Shaping an antibody against ModE

The surface this antibody covers is largely helical, with aromatic and charged side chains bordered by loops. It belongs to ModE, a DNA-binding transcriptional regulator from Euryarchaeota, and the sequence here may represent just one domain.

Target: MEHLPNFKMWLEDKEKRYILGKGTADLLLKIKELRSISEAANYYSISYAHAWRKIRAIEKSSGQEIISRTRGGKGGGHSELTPFGEKILSEYLRTKEALEKCIKNL

Starting antibody variable domains: VH: QVQLQESGPGLVKPSQTLSLTCSFSGFSLSTDGNGVGWIRQPSGKGLEWLAHIIYNDFDFYNPSLKSRLTISKDTSKNQVSLKITSVTAADTAVYFCARMDLELFAFDSWGQGTLVTVSS VL: DIQMTQSTSSLSASVGDRVTITCRASQSISNELNWYQQKPGKAVKLLIYWGSSLQSGVPSRFSGSGSGTDYTLTISSLQQEDFATYFCQQVYSLPFTFGQGTKLEIK

The predicted pose of the binder on its target:
């Protein structure tokens, strides 16, 4: 056995607009864990500006916010996922898991 | 044309709260891609970023001032306010507000600054 | 926090000179660096963003270069109006931090 298959995946809406891929899904997971966009960006060694551009791109294409600030919070952009953000992240992760199982059974 | 102007008390006694207002025109904080930040400069020293607030109400603070800072906006008045609690002589500085362009992540238009002195 | 160091606090130069101002970050900042000009009695002015992109309305004699931790601002032929203090700023991570400034003085 010399090579193993892998895949790339992303979510689209009904109009075929790009919604969520691996890089941004990883970022959203880390934002959920750390409750901070700045700290999540730092974890992946990407700039604060680059992280915000990824988030804004999804919000523009979907027309919905995916990150909201923590109510009453201070200090460097305390963040949590919106219900929509949680939904698309969950859809991405569920699909990824199904594909991983499919590849494992080849 | 983007313009910003700071207003503040000039003189504040130690332990009091410093309140600053930025009045701006030529852009709106309800519009995607805009933010307003506060930067200060103690006499003869460099610039220090304090806080910024953006179009979707996210606020960000310099942790070196910990919980002493509060930034807020009034979009209908085109104003942003900054409060600094429990001031000391170390808070004496010229305070600037500036528009932050969220595509560039740069402060591309600045006010003239307002001097605040903390003294007994 | 990312520290920004401008090793030269003051430079003397003459009109027509080529001037280079340097800025070093304590870690790589992937060209997330801005340059500003400050003159007494005037609003601070953005010159360069993204390490090398010239802001609209800024004369072409200004240029930015560098990568990783080391960045430079170059003025190719110094003019009378260019005597000012120049600050670099990283925007790679919060808190945003500035260099201490380099004052460019007339010789």
């Amino acid at each position: 056995m010399e090579h193993l298959p892998n895949f790339k995946m992303w979510l689209e809406d009904k109009e075929k607009r790009y919604i969520l891929g691996k890089g941004t899904a990883d970022l959203l997971l880390k934002i959920k864990e750390l409750r901070s966009i700045s700290e999540a960006a730092n974890y992946y060694s990407i700039s604060y500006a680059h992280a915000w551009r990824k988030i804004r791109a999804i919000e523009k294409s979907s027309g919905q916010e995916i990150i909201s600030r923590t109510r009453g919070g201070k200090g460097g952009g305390h963040s949590e996922l919106t219900p929509f953000g949680e939904k698309i992240l969950s859809e991405y992760l569920r699909t990824k898991e199904a594909l991983e199982k499919c590849i494992k059974n080849l | 044309q983007v313009q910003l102007q700071e207003s503040g008390p000039g003189l504040v006694k130690p332990s009091q709260t410093l309140s600053l207002t930025c009045s701006f025109s030529g852009f709106s904080l309800s519009t995607d891609g805009n933010g307003v930040g506060w930067i200060r400069q103690p006499s003869g020293k460099g610039l220090e970023w304090l806080a910024h607030i953006i179009y979707n109400d996210f606020d960000f603070y310099n942790p070196s001032l910990k919980s002493r800072l509060t930034i807020s906006k009034d979009t209908s008045k085109n104003q942003v306010s900054l409060k600094i609690t429990s001031v000391t002589a170390a808070d004496t500085a010229v305070y600037f507000c500036a528009r932050m362009d969220l595509e560039l992540f740069a402060f591309d238009s600045w006010g003239q600054g307002t001097l605040v002195t903390v003294s007994s | 926090d990312i520290q920004m160091t401008q090793s030269t606090s003051s430079l003397s130069a003459s009109v027509g000179d080529r001037v280079t101002i340097t800025c070093r970050a304590s870690q790589s900042i992937s060209n997330e660096l801005n340059w500003y000009q400050q003159k007494p009695g005037k609003a601070v002015k953005l010159l360069i963003y993204w390490g090398s992109s010239l802001q609209s309305g800024v004369p072409s004699r200004f240029s930015g270069s560098g990568s990783g931790t080391d960045y430079t601002l170059t003025i190719s032929s110094l003019q009378q109006e260019d005597f000012a203090t120049y600050f670099c700023q990283q925007v790679y991570s919060l808190p945003f931090t500035f260099g201490q400034g380099t004052k460019l003085e007339i010789k």

Every structure, and every gain, loss or lack of change in binding, is computed rather than measured. Numbering runs sequentially along each chain. Antibody residues are marked heavy-chain or light-chain, and all others belong to ModE. The antibody's binding loops are called CDRs. Each mutant is made from, and compared with, the best design so far.

Problem: Heavy-chain Phe60 in CDR-H2 touches Tyr48 and Trp52. Light-chain Tyr92 in CDR-L3 rests on Ile46 and Ser47 and hydrogen-bonds to the backbones of Ser45 and Tyr48. What does heavy-chain Phe60→Tyr + light-chain Tyr92→Leu do?

Solution: The pair is predicted to diminish binding. No reliable pose emerges, and neither mutation can be blamed alone.

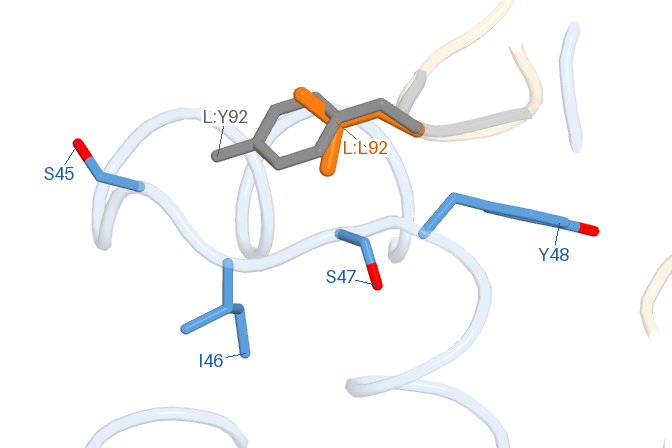
Light-chain Tyr92→Leu is overlaid on the earlier pose near Ser45, Ile46, Ser47 and Tyr48, with the old side chain gray, the new orange and the target blue. Dashes in these pictures mark polar contacts in a single prediction; only those that persist from model to model count as bonds in the text.

Problem: Heavy-chain Phe105 in CDR-H3 lies against Tyr48, Ala49 and Trp52. How does Phe105→Leu fare?

Solution: This mutant is predicted to bind more weakly. Its placement is uncertain, but leucine may fit these aromatic neighbors less well than a flat ring does.

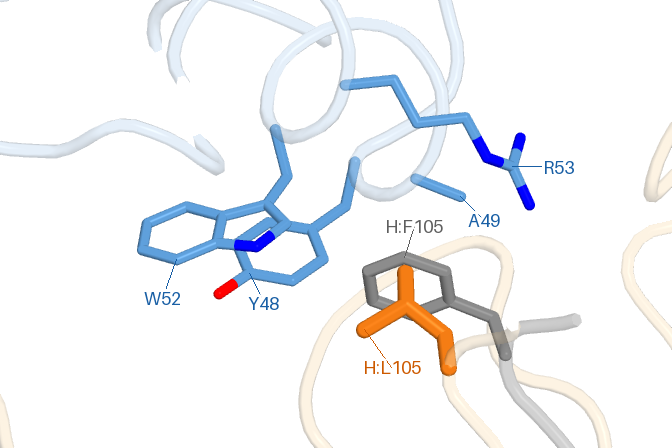
Heavy-chain Phe105→Leu appears with Tyr48, Ala49, Trp52 and Arg53.

Problem: Light-chain Phe96 in CDR-L3 also touches Tyr48. What follows from Phe96→Arg?

Solution: Weaker binding is predicted, with no dependable pose. Burying a charge where a nonpolar ring sits may be costly.

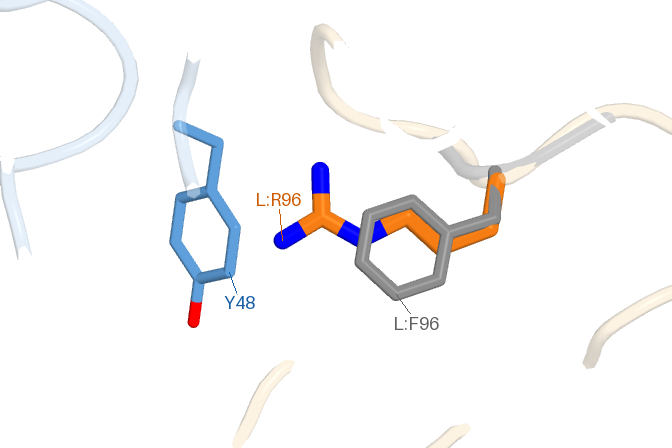
Light-chain Phe96→Arg is overlaid on the earlier pose beside Tyr48.

Problem: Heavy-chain Asp32 in CDR-H1 forms salt bridges with Arg56 and Lys60. What happens with Asp32→Pro?

Solution: The mutation is predicted to boost binding and is kept. The proline backbone hydrogen-bonds to Arg56, and heavy-chain Tyr55 gains contact with Arg56 and Glu59. Proline restricts backbone motion, so a better-shaped loop may outweigh the lost salt bridges.

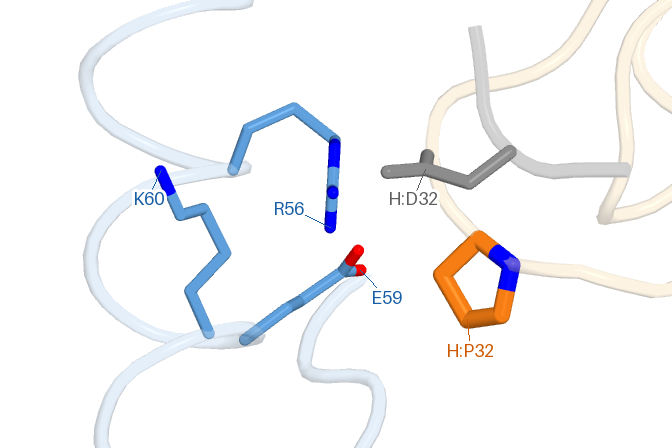
Heavy-chain Asp32→Pro appears with Arg56, Glu59 and Lys60.

Problem: Light-chain Trp50 in CDR-L2 leans on Arg53. What is the effect of Trp50→Tyr?

Solution: Predicted to bind more tightly, this becomes the best design so far. Tyrosine still meets Arg53, while light-chain Tyr92 regains a contact with Ile46. The smaller ring may let neighboring loops settle closer.

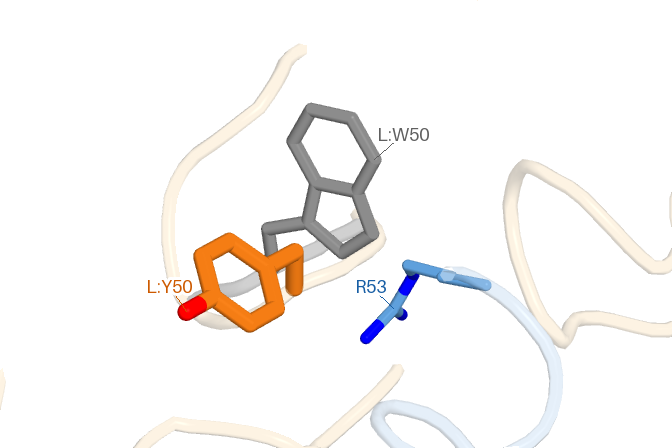
Light-chain Trp50→Tyr is shown beside Arg53.

Problem: Heavy-chain Gly33 in CDR-H1 grazes Arg56, while heavy-chain Phe58 in CDR-H2 nestles among Ile37, Trp52, Ile67, Ser68, Arg69 and Ser79. How does Gly33→Leu + Phe58→Leu compare?

Solution: It is predicted to bind far more weakly. Heavy-chain Leu33 presses on Arg56, but heavy-chain Leu58 misses Ile37, and heavy-chain Tyr55 loses its packing against Glu59. Crowding at the first site or poorer filling at the second could be responsible.

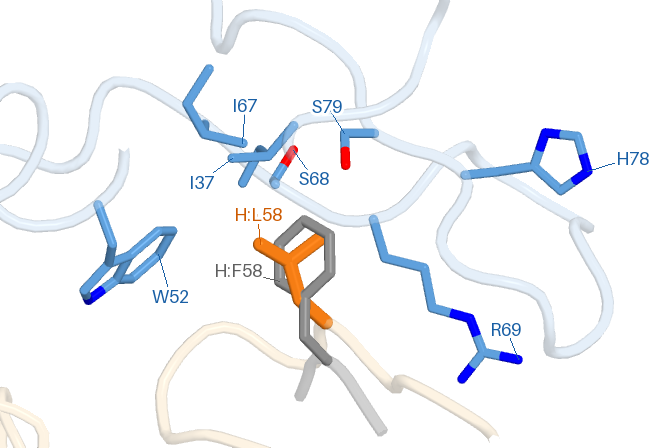
Heavy-chain Phe58→Leu is shown among residues including Ile37, Trp52, Ile67 and Arg69.

Problem: Heavy-chain Glu103 in CDR-H3 pairs with the charges of Arg56 and Lys60, and its backbone hydrogen-bonds to Arg53. What does Glu103→Tyr bring?

Solution: The change is predicted to diminish binding. Tyrosine keeps the backbone bond and lies against Arg53, which apparently cannot make up for the missing salt bridges on this positive patch.

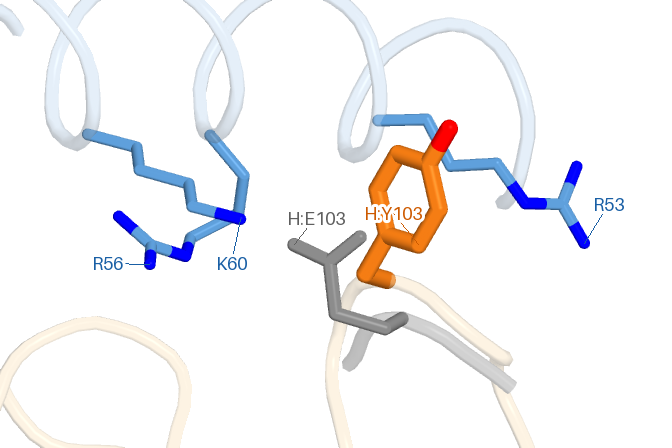
Heavy-chain Glu103→Tyr appears with Arg53, Arg56 and Lys60.

Problem: In CDR-H2, heavy-chain Ile54 touches Trp52, and heavy-chain Phe58 occupies the pocket around Ile37, Trp52 and Ile67. What comes of Ile54→Met + Phe58→Trp?

Solution: Tighter binding is predicted, and both mutations carry forward. Methionine stays on Trp52, tryptophan additionally reaches Ile31, Ser36 and Glu80, and heavy-chain His52 gains a hydrogen bond to Tyr48. Fuller packing is a plausible reason, though the mutations' contributions cannot be separated.

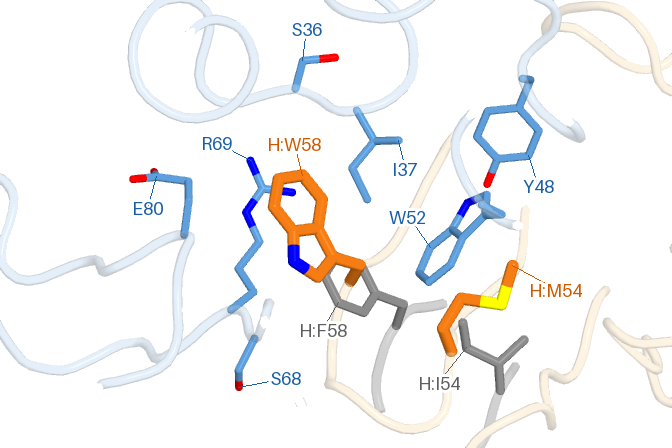
Heavy-chain Ile54→Met + Phe58→Trp is shown among residues including Ser36, Ile37, Trp52 and Glu80.

Problem: Heavy-chain Asp59 in CDR-H2 forms a salt bridge with Arg69. How does the longer acid of Asp59→Glu fare?

Solution: Predicted binding is about unchanged, and aspartate stays. Glutamate makes no persistent target contact, suggesting that this bridge contributes little.

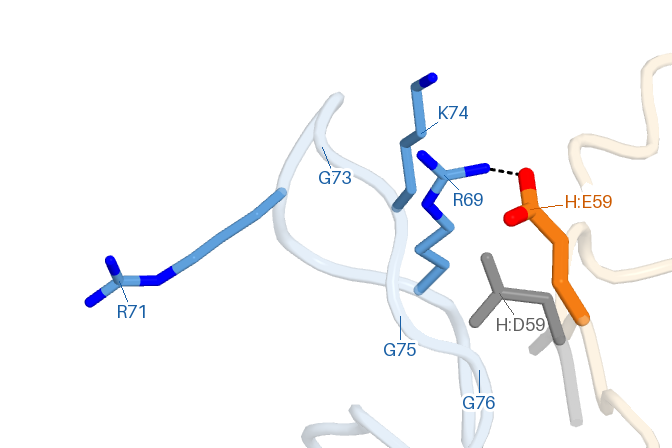
Heavy-chain Asp59→Glu appears near residues including Arg69, Arg71 and Lys74.

Problem: Heavy-chain His52 in CDR-H2 both touches and hydrogen-bonds to Tyr48. What does His52→Phe do?

Solution: It is predicted to diminish binding sharply. Phenylalanine has no lasting contact with ModE, and heavy-chain Asn56 loses its bond to Ile67. Histidine's compact, polar ring probably matters, since phenylalanine cannot supply its hydrogen bond.

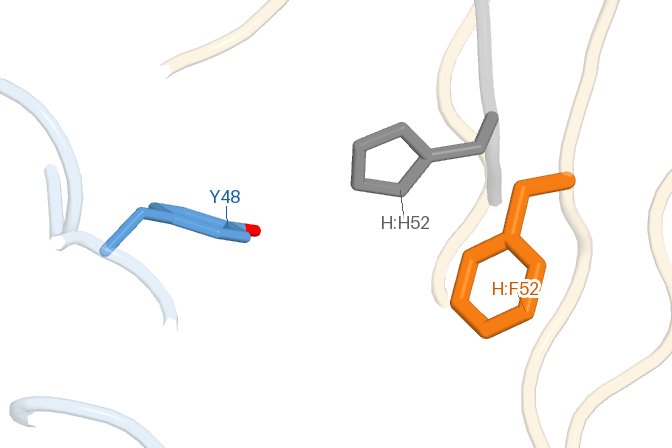
Heavy-chain His52→Phe is shown beside Tyr48.

Problem: Heavy-chain Tyr55 in CDR-H2 contacts Trp52, Arg56, Glu59 and Glu65, with a hydrogen bond to Glu59. What follows from Tyr55→Trp?

Solution: Much weaker binding is predicted. Tryptophan only brushes the site, while heavy-chain His52 leaves Tyr48 and heavy-chain Met54 leaves Trp52. The bulkier ring, lacking a hydroxyl, seems to unseat the loop.

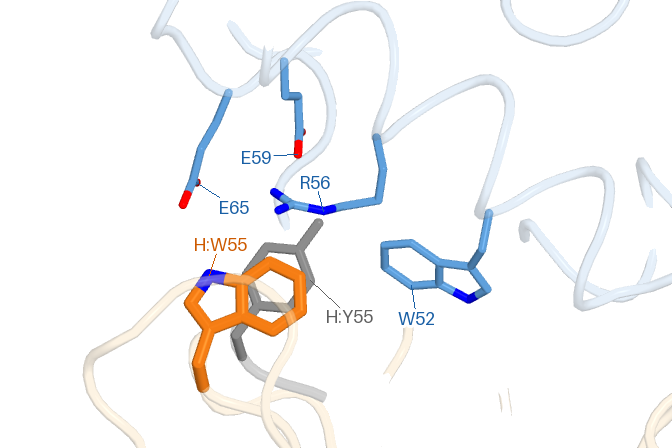
Heavy-chain Tyr55→Trp appears with Trp52, Arg56, Glu59 and Glu65.

Problem: Heavy-chain Gly33 sits just within reach of Arg56. What happens with Gly33→Trp?

Solution: The mutant is predicted to bind far more weakly and cannot be placed reliably. Together with the earlier leucine mutant, this suggests little room here, or a need for glycine's backbone freedom.

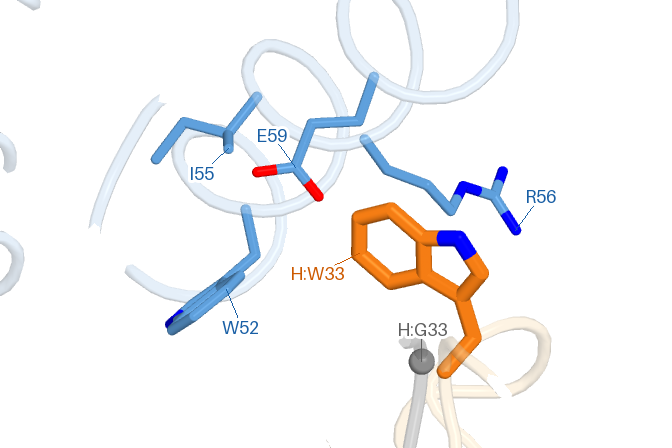
Heavy-chain Gly33→Trp appears with Trp52, Ile55, Arg56 and Glu59.

Problem: Heavy-chain Asn56 in CDR-H2 touches Trp52 and hydrogen-bonds to the backbones of Ile67 and Arg69. What is the effect of Asn56→Asp?

Solution: This swap is predicted to diminish binding greatly, leaving no trustworthy pose. Aspartate has a similar shape but cannot donate a side-chain hydrogen bond, which may break the link to Ile67.

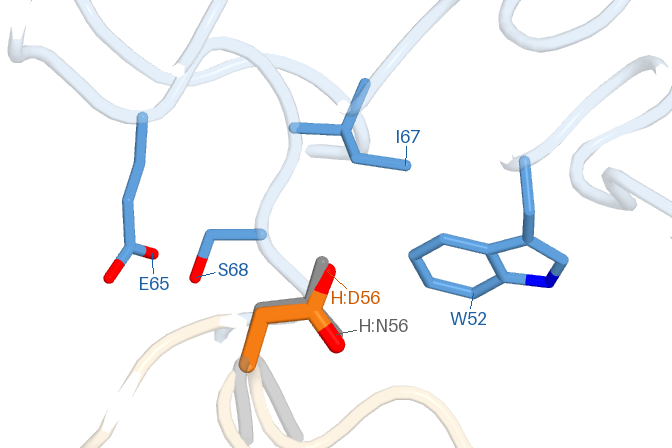
Heavy-chain Asn56→Asp is overlaid on the earlier pose near Trp52, Glu65, Ile67 and Ser68.

Problem: Heavy-chain Tyr55 spans Trp52, Arg56, Glu59 and Glu65. How does Tyr55→Gln compare?

Solution: Binding is predicted to be much weaker. Glutamine merely skims Glu65, and heavy-chain His52 loses Tyr48. Hydrogen-bonding ability without the ring appears insufficient.

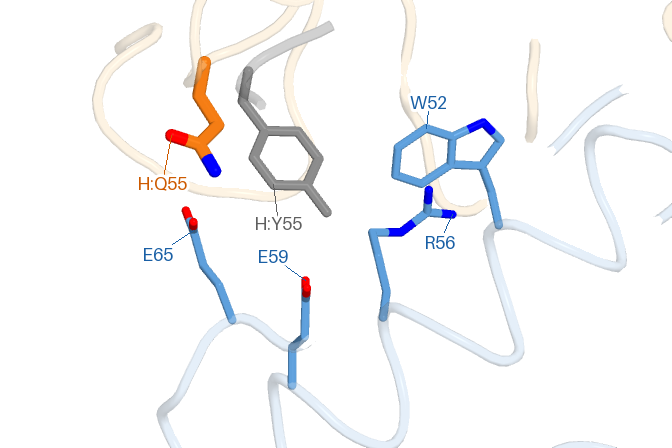
Heavy-chain Tyr55→Gln appears with Trp52, Arg56, Glu59 and Glu65.

Problem: The neighbors of heavy-chain Tyr55 include positive Arg56 and negative Glu59 and Glu65. What does Tyr55→Asp bring?

Solution: It is predicted to bind far more weakly. Aspartate forms a salt bridge with Arg56, but the ring's packing disappears, as do neighboring contacts with Tyr48 and Trp52. The replacements tried suggest that tyrosine's shape and hydroxyl suit this site together.

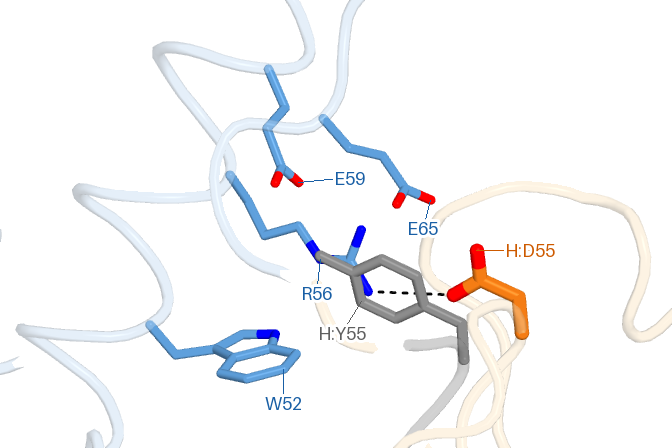
Heavy-chain Tyr55→Asp appears with Trp52, Arg56, Glu59 and Glu65.

Problem: Heavy-chain Phe60 rests against Tyr48 and Trp52. What comes of Phe60→Asp?

Solution: The mutation is predicted to boost binding and is retained. Aspartate still touches Tyr48 and now hydrogen-bonds to it, while the backbone of heavy-chain Asp59 bonds to Arg69. A short polar partner may suit Tyr48 better here than a large ring.

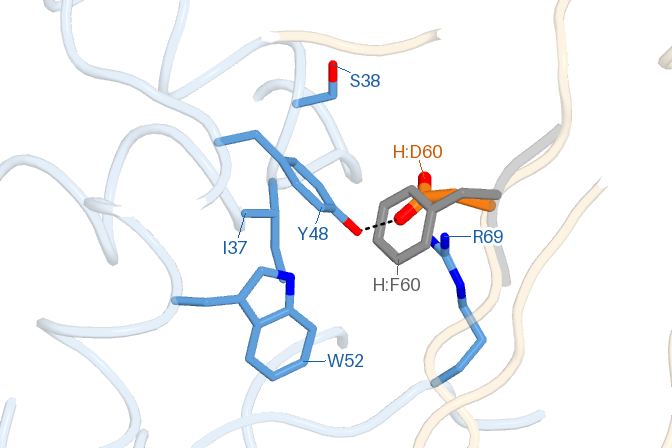
Heavy-chain Phe60→Asp appears with Ile37, Ser38, Tyr48, Trp52 and Arg69.

Problem: Light-chain Leu94 in CDR-L3 contacts Ser38 and Tyr48. What does Leu94→Arg do?

Solution: Weaker binding is predicted, so leucine stays. Arginine gains a hydrogen bond to Ser38 and a salt bridge with Glu39 but gives up Tyr48. That nonpolar contact is probably worth more than the new polar ones.

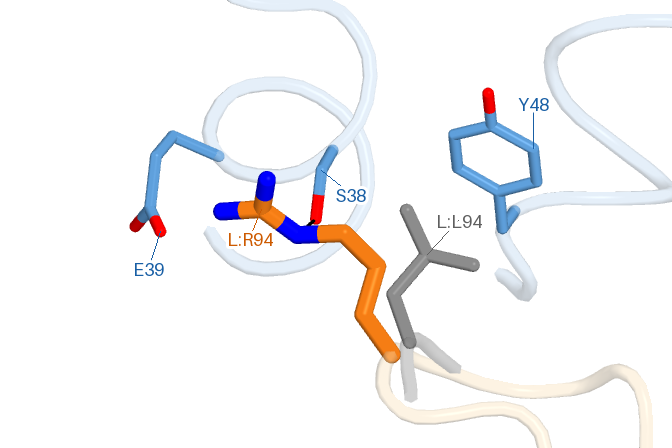
Light-chain Leu94→Arg appears with Ser38, Glu39 and Tyr48.

The best design overall combines heavy-chain Asp32→Pro + Ile54→Met + Phe58→Trp + Phe60→Asp with light-chain Trp50→Tyr. It is predicted to bind far more tightly than the start, with a confidently modelled interface.

Final sequence: VH: QVQLQESGPGLVKPSQTLSLTCSFSGFSLSTPGNGVGWIRQPSGKGLEWLAHIMYNDWDDYNPSLKSRLTISKDTSKNQVSLKITSVTAADTAVYFCARMDLELFAFDSWGQGTLVTVSS VL: DIQMTQSTSSLSASVGDRVTITCRASQSISNELNWYQQKPGKAVKLLIYYGSSLQSGVPSRFSGSGSGTDYTLTISSLQQEDFATYFCQQVYSLPFTFGQGTKLEIK

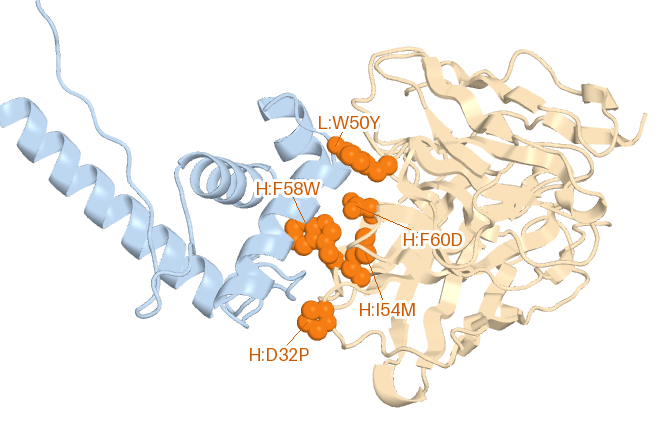
The whole final complex shows ModE in pale blue and the antibody in pale orange, with side chains that differ from the start as orange spheres.

The predictions favor a binder that closely surrounds ModE's Tyr48 and Trp52. Heavy-chain Phe105, heavy-chain Met54, light-chain Leu94 and light-chain Phe96 supply nonpolar packing, while heavy-chain His52 and Asp60 offer Tyr48 hydrogen bonds. CDR-H2 carries much of the interface, doing best with tyrosine at heavy-chain position 55, a neutral amide at 56 and, alongside the methionine, a large aromatic at 58. On the target's positive patch, the predictions favor light-chain Tyr50 against Arg53 and an acid at heavy-chain position 103, with proline and glycine at heavy-chain positions 32 and 33.

They disfavor bulk at heavy-chain position 33, arginine in place of the nonpolar contacts with Tyr48, and look-alike replacements that remove hydrogen bonds at heavy-chain positions 52, 55 and 56. Where a mutant trades packing on Tyr48 or Trp52 for a new salt bridge, predicted binding falls.